Biochemist: The target is an aldo/keto reductase from Pseudomonadota, possibly just one domain of it: MADEILAEAGYRVEGIQNHYSLLYRSSEQAGILDYCHDHGISFFAYMVLEQGALTGKYSPENPLPHGSIRAKIYNGMLAQLRDLTEKLAAIGQSHGATASDVAIAWAIAKGTTPIVGITKSHHIDGLLRAKGIVLTSEEIAELETLADAANVNTRGVWEREM

The starting binder is a nanobody: EVQLVESGGGLVQAGDSLRLSCTASGRSISEFYVAWFRQAPGKEREFVSVILPLRDVSDYADSVRGRFSISADSAKNTVYLQMNSLKPEDTAVYYCAVGPPETDPDERDEDNWSHWGQGTQVTVSS

Folding the sequences together gives this model.
């Protein structure tokens, strides 16, 4: 479990923890993000990087390892994600950061507290870099447009049908 | 506070089949990745198979691929390991374990998994 930088451990019981990423925005569309903001409730976003699919590391030419669980979930959508991951990388380059940093920065800009894995120290460094990235409204809109255009289904790993 | 109970172990002959069960209580198996590990005498615990019950996707260690099949029955809150064409090398205590959503399901190190059953013995004679 990822702990938050700003004394979040004591408040996890008081927050909401939902799947939220550029590819899965149901909590935003349902008004839950606005509700949390209006009531001072922390929204903890998990799967912000879609287990690596949004890092720019994987593509149809360099997919997740065949036969793995993550490959079965994500490899079929990698071609559809190309425009989005390339844009994440391009924005990252202009900020001296990675595509992953930008995806996390986007989630922060949307008013969430991202939960990133703590199994390796560079994940913590990525969160710190992401907090330092100020995305413009145009960058945010462009990422959201490309994410919508990808037309992928990331529901169902941890969510019941709605 | 999930509890896991393995069952179905026993003594069988090489070439036989056996089905292990891992029944969860306290929480639904649909909340987790569920894995089988085994530990042979004098050896480290090793990965056998993993399933994500909610999506019905699975993976296997190379040593058992094609012979073992993992499945889930959400109504019974149970994960099964069907073991076919058993070999003496499959002799081990078999454990089930769960990992929450943040778990990397492709990480095969036992330290990646949070809750374990007590194990069931499988012995394959030649």

How does it sit?

Structural biologist: All structures and binding outcomes here are computed, not measured. Numbering runs sequentially along each chain, without an antibody scheme.

The binder's Tyr33 in CDR1 hydrogen-bonds to target Gln51. Binder Tyr33, Leu52, Leu54 and Pro101 gather around Trp158 in a target loop. CDR2 also rests against the target's helical Ile69 and Lys72, while Asp104 and Asp106 in CDR3 form salt bridges with target Arg70. This is our reference until a design improves on it.

Biochemist: Does the binder variant p.Glu31Asp + p.Tyr33Pro + p.Asp104Gln + p.Asp106Asn lose affinity?

Structural biologist: Yes, predicted affinity falls, and no reliable pose emerges. Proline removes the CDR1 side chain that meets target Gln51 and Trp158, and the neutral CDR3 amides cannot form salt bridges with target Arg70. Either loss could matter.

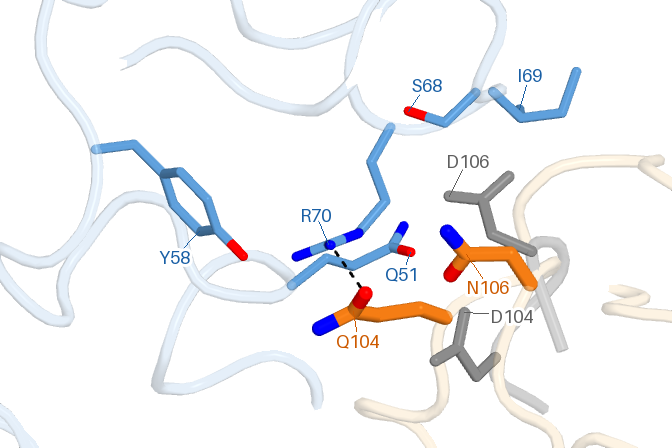
Binder p.Asp104Gln + p.Asp106Asn near target Ser68, Ile69 and Arg70, with old side chains gray, new ones orange and target residues blue. Here and below, any dashes link polar atoms that lie close in one sampled model; the text follows the consensus of the predictions, so the two can differ.

Biochemist: Does p.Val50Glu + p.Asp59Ser hold the target more firmly than the reference does?

Structural biologist: No, less firmly in the prediction, with uncertain placement. Both original CDR2 residues lie against target Ile69, and a glutamate may be costly to bury beside that hydrocarbon.

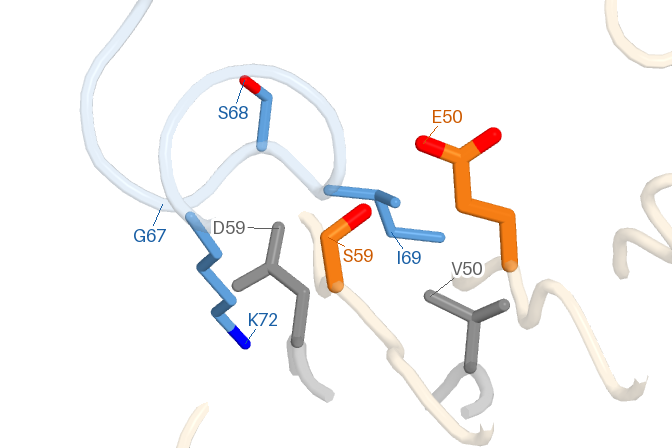
Binder p.Val50Glu + p.Asp59Ser near target Ile69 and Lys72.

Biochemist: Does p.Val57Gln + p.Ser58Met disrupt association?

Structural biologist: Yes, modelled association suffers, and the pose is unresolved. In the reference's CDR2, Val57 touches target Ile69 and Lys72, and Ser58 bonds to that lysine through its backbone. Polar glutamine may suit this patch less than valine, though neither swap is isolated.

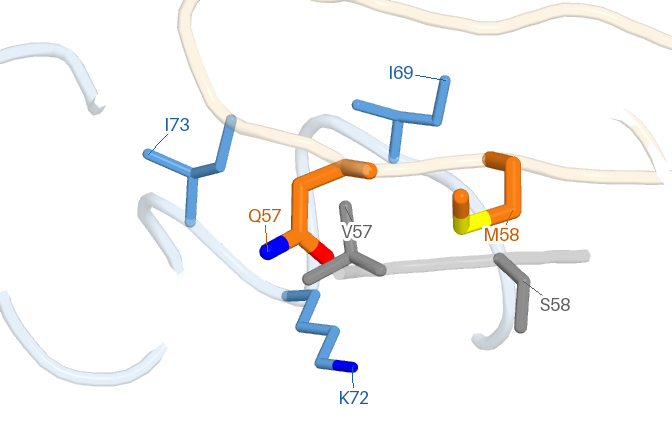
Binder p.Val57Gln + p.Ser58Met near target Ile69, Lys72 and Ile73.

Biochemist: Would p.Glu102Asp loosen the binder's grip?

Structural biologist: No, its predicted grip stays about the same, so the reference stands. This CDR3 glutamate has no steady partner, and aspartate keeps its charge, although the variant's pose is uncertain.

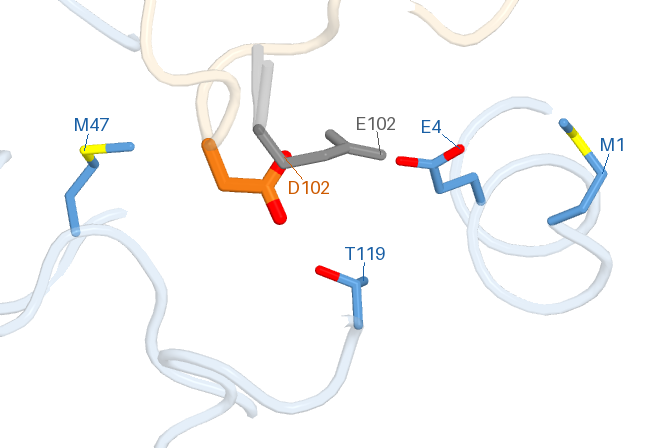
Binder p.Glu102Asp with target Met47 and Thr119.

Biochemist: Is p.Val50Met worse at binding than the reference?

Structural biologist: Yes, it is predicted to be worse, with no dependable pose. Methionine keeps this CDR2 position hydrophobic but is longer and more flexible, suggesting that compact valine fits better against target Ile69.

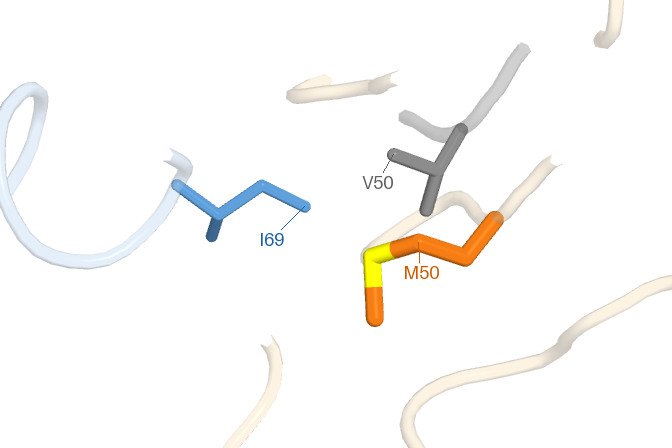
Binder p.Val50Met beside target Ile69.

Biochemist: Does p.Pro101Val cost affinity?

Structural biologist: No, computed affinity is roughly preserved. The pose shifts, and this CDR3 residue trades target Trp158 for contact with Met47 and a backbone hydrogen bond to Gln51. Binder Arg55 gains a salt bridge to target Glu50, while binder Asp104 loses its bridge to target Arg70. The changes seem to cancel, and proline stays.

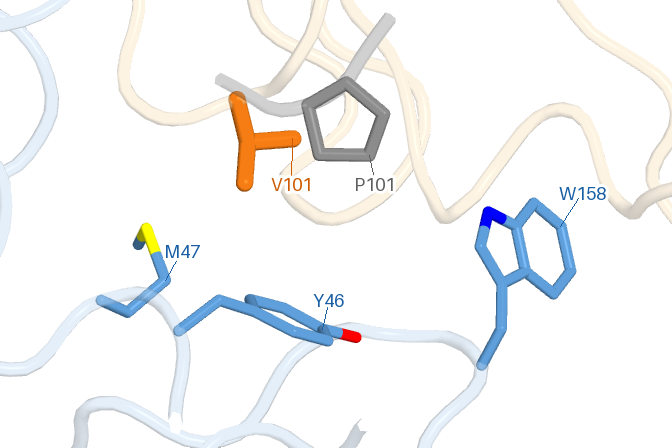
Binder p.Pro101Val with target Tyr46, Met47 and Trp158.

Biochemist: I'm curious whether p.Ser58Tyr leaves the target bound more firmly.

Structural biologist: No, about as firmly in the model, so serine stays. Either CDR2 residue bonds to target Lys72 through its backbone, which may explain why the ring adds little.

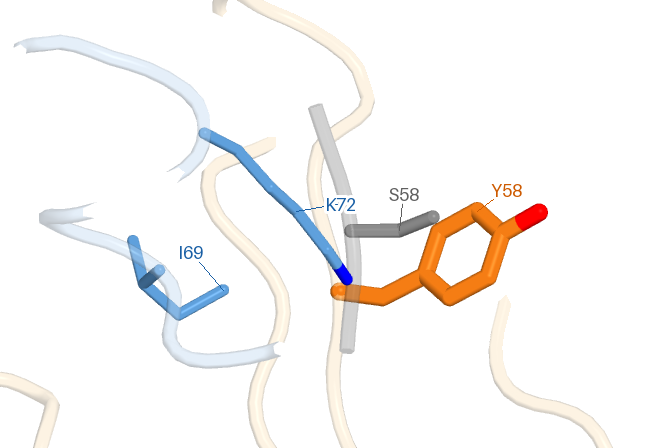
Binder p.Ser58Tyr near target Ile69 and Lys72.

Biochemist: Does p.Ser30Phe + p.Phe32His + p.Tyr33Ser + p.Leu52Val disrupt association?

Structural biologist: Yes, predicted association weakens, and no convincing pose remains. Binder Ser30 and Phe32 only graze target Trp158, but Tyr33 and Leu52 press against it. Shrinking those two plausibly sacrifices packing and the bond to target Gln51.

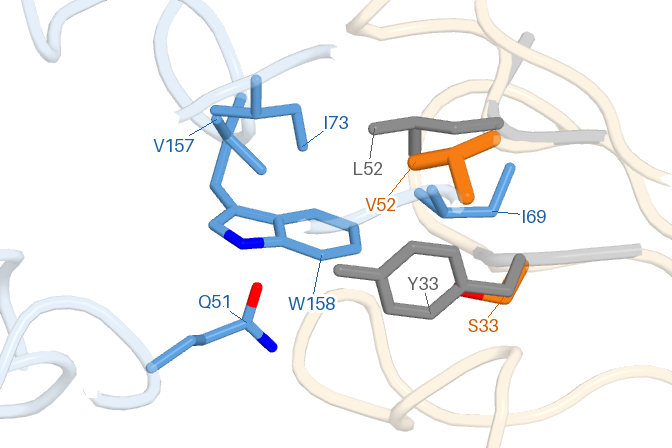
Binder p.Tyr33Ser + p.Leu52Val, laid onto the earlier pose, near target Gln51 and Trp158.

Biochemist: Would p.Ser30Asn + p.Glu31Met + p.Leu54Ser + p.Arg55Phe lose grip?

Structural biologist: No, its grip is expected to tighten, and it becomes the reference. In CDR2, Arg55 touches target Gly156 and Val157, whereas Phe55 spreads across target Ile73, Thr154, Arg155 and Gly156. The smaller Ser54 keeps target Val157 but gives up Trp158, and the two CDR1 positions remain peripheral. An uncharged ring may suit a patch that already holds an arginine, but the four swaps share the credit.

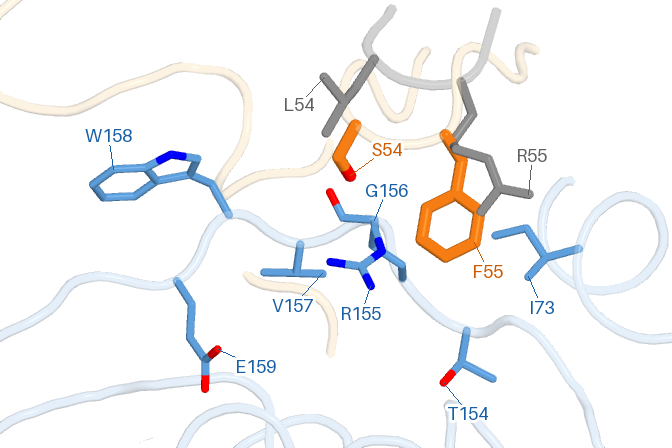
Binder p.Leu54Ser + p.Arg55Phe with target Ile73 and the loop from Thr154 to Glu159.

Biochemist: Is p.Glu102Asp + p.Asp104Glu worse at binding than this reference?

Structural biologist: No, it is predicted to be far better, and both CDR3 swaps carry forward. The pose shifts. Where binder Glu102 only skims the surface, Asp102 settles against target Val116 and Gly117, hydrogen-bonding to the latter's backbone. The longer Glu104 retains the salt bridge to target Arg70, and binder Ser54 gains a backbone bond with target Val157. Since p.Glu102Asp alone makes little difference in the starting design, the gain may depend on Glu104, the pairing or the intervening swaps.

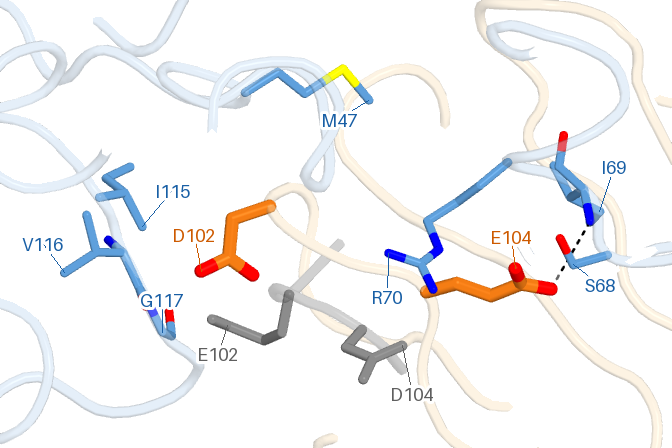
Binder p.Glu102Asp + p.Asp104Glu near target Arg70, Val116 and Gly117, with the old binder laid onto the new pose.

Biochemist: Does p.Leu52Asp lose affinity?

Structural biologist: Yes, predicted affinity drops sharply. This CDR2 leucine lies against target Met47 and Ile69. Aspartate instead hydrogen-bonds to target Gln51, while binder Ser54 and Phe55 lose some loop contacts. The new bond apparently cannot repay putting a charge in hydrophobic surroundings.

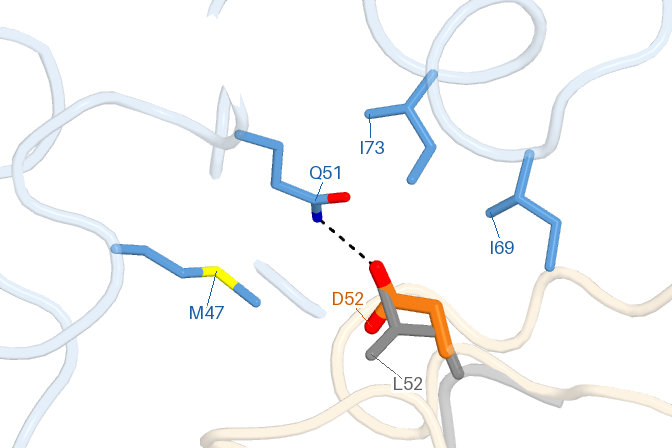
Binder p.Leu52Asp among target Met47, Gln51 and Ile69.

Biochemist: Does p.Tyr33Arg hold the target more firmly?

Structural biologist: No, far less firmly by prediction, with no trustworthy pose. The CDR1 tyrosine now lies against target Gln51 and Ile69, still bonding to the glutamine. Arginine loses the ring and may be repelled by target Arg70.

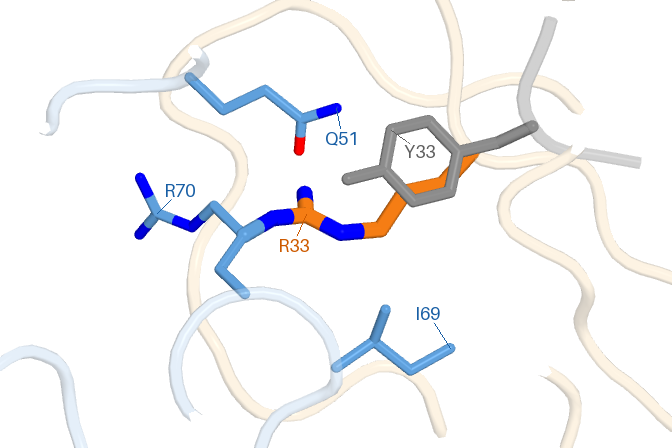
Binder p.Tyr33Arg near target Gln51, Ile69 and Arg70.

Biochemist: Does p.Tyr33Lys + p.Ser114Asp disrupt association?

Structural biologist: Yes, modelled association is severely disrupted, and placement is uncertain. Ser114 in CDR3 has no steady contact here, so losing the tyrosine's hold on target Gln51 and Ile69 is the likelier cause, though the aspartate could contribute.

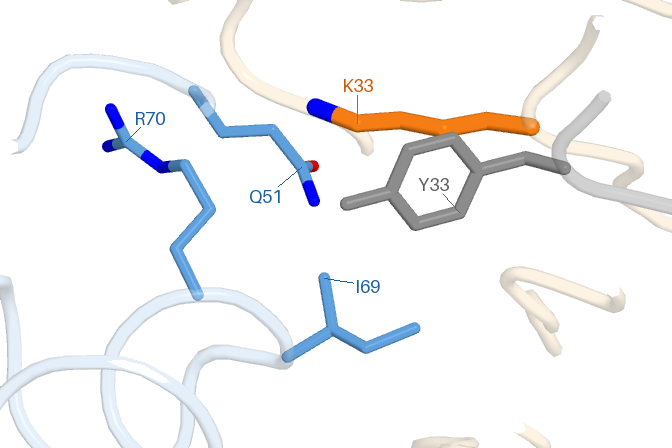
Binder p.Tyr33Lys near target Gln51, Ile69 and Arg70.

Biochemist: Would p.Tyr33Asp + p.Pro53Asp + p.Ser54Asn + p.Glu104Lys lose grip?

Structural biologist: Yes, its predicted grip loosens greatly, leaving no clear pose. Besides removing the tyrosine, it alters two CDR2 residues whose backbones bond to target Trp158, and puts a positive charge where glutamate pairs with target Arg70. Any of these could hurt.

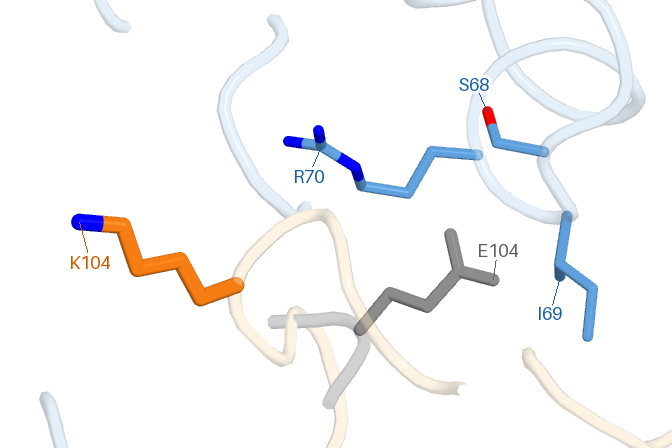
Binder p.Glu104Lys, laid onto the earlier pose, near target Ser68, Ile69 and Arg70.

Biochemist: Is p.Pro100Asn worse at binding?

Structural biologist: No, predicted binding improves, making this the reference. The CDR3 proline has no steady contact, whereas asparagine meets target Ile118. As the pose shifts, binder Asp102 reaches target Met47 and the Val48 backbone, although binder Val50 and Leu52 leave target Ile69. Lifting proline's backbone restriction may let CDR3 settle better.

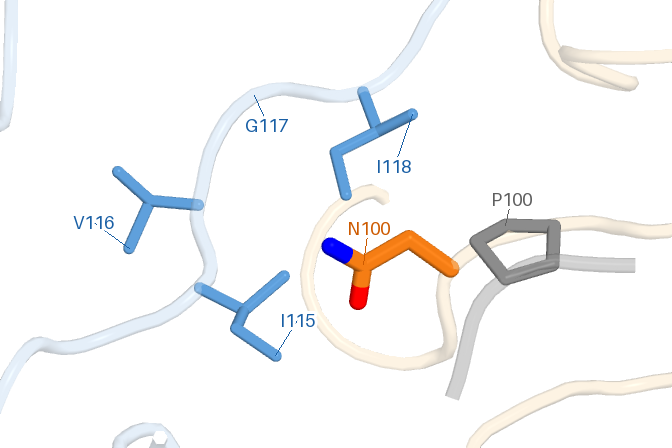
Binder p.Pro100Asn beside target Ile115 through Ile118.

Biochemist: Does p.Asn30Asp + p.Phe55Ser + p.Asp56Phe + p.Ser58Arg lose affinity?

Structural biologist: Yes, computed affinity falls steeply. Binder Asp30 gains a backbone bond to target Tyr46, binder Phe56 meets target Arg160, and position 58 stays marginal. But Ser55 trades phenylalanine's broad footprint for target Trp158 alone, and binder Ser54 loses its backbone pairing. A ring one position along apparently cannot substitute, though the swaps are not separated.

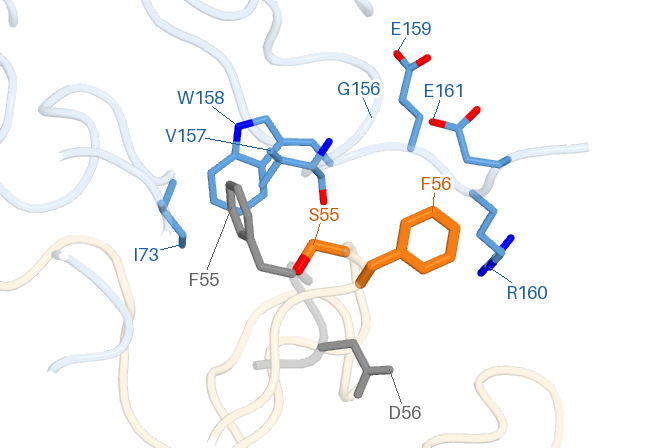
Binder p.Phe55Ser + p.Asp56Phe near target Ile73, Trp158 and Arg160.

Biochemist: Does p.Tyr33Phe leave the target bound more firmly?

Structural biologist: No, far less firmly in the prediction. The ring still touches target Ile69 and now Arg70, but the hydrogen bond to Gln51 disappears. Binder Ser54 and Glu104 also lose bonds to target Trp158 and Tyr58, respectively. Only a hydroxyl is removed, suggesting that it helps align the wider interface.

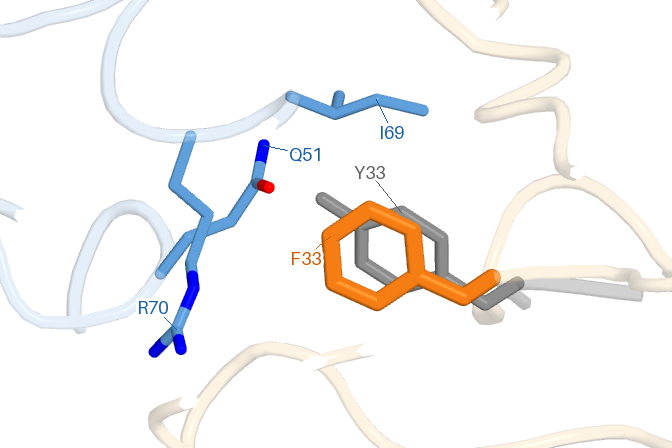
Binder p.Tyr33Phe near target Gln51, Ile69 and Arg70.

Biochemist: Does p.Ser58Thr disrupt association?

Structural biologist: Yes, predicted association weakens, so serine stays. This CDR2 position goes from brushing the target to a backbone bond with its Lys72, and binder His115 gains contact with target Ile118. These contacts do not explain the decline.

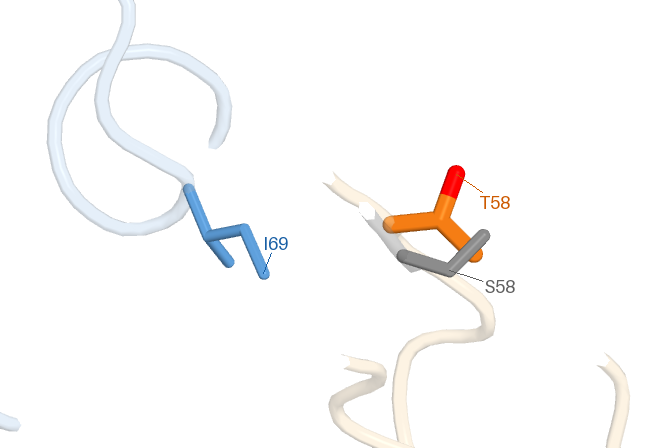
Binder p.Ser58Thr near target Ile69.

Biochemist: Which design is best overall?

Structural biologist: The one carrying p.Ser30Asn + p.Glu31Met + p.Leu54Ser + p.Arg55Phe + p.Pro100Asn + p.Glu102Asp + p.Asp104Glu. It is predicted to bind far better than the start, with moderate confidence in its interface.

Its sequence is: EVQLVESGGGLVQAGDSLRLSCTASGRSINMFYVAWFRQAPGKEREFVSVILPSFDVSDYADSVRGRFSISADSAKNTVYLQMNSLKPEDTAVYYCAVGNPDTEPDERDEDNWSHWGQGTQVTVSS

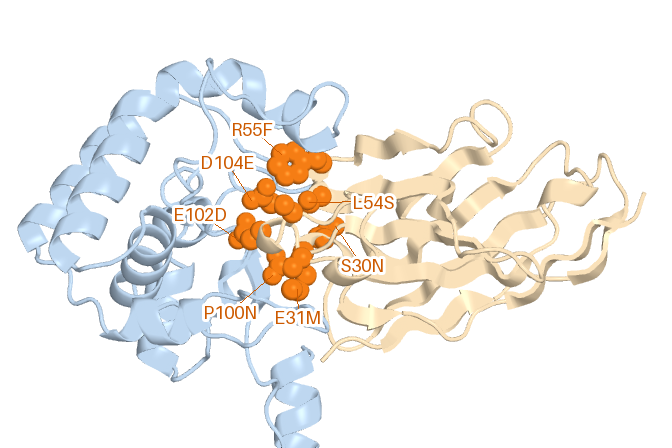
The whole final complex, with the target pale blue, the binder pale orange and side chains that differ from the start as orange spheres.

Biochemist: So what does this target want from a binder?

Structural biologist: In CDR1, the predictions favor Tyr33, with its ring against target Ile69 and its hydroxyl available to target Gln51. Every design replacing it fares worse, even with phenylalanine.

In CDR2, they favor hydrophobic Leu52 against target Met47, and aromatic Phe55 spanning target Met47, Ile73 and Thr154 through Gly156. Between them, small Ser54 pairs its backbone with target Val157 and Trp158. Support for Ser54 and Phe55 comes only from combined swaps.

In CDR3, they favor asparagine over proline at 100, beside target Ile118, and two acids. The short Asp102 hydrogen-bonds to the target backbone from Val48 through Gln51, while the longer Glu104 forms salt bridges with target Lys57 and Arg70 and a hydrogen bond with Tyr58.

The predictions argue against a negative charge at binder position 52, longer side chains at 50 in the starting pose and, from combined swaps, shrinking Phe55 or removing the acid at 104. They also caution against trading established packing and backbone pairing for one new hydrogen bond.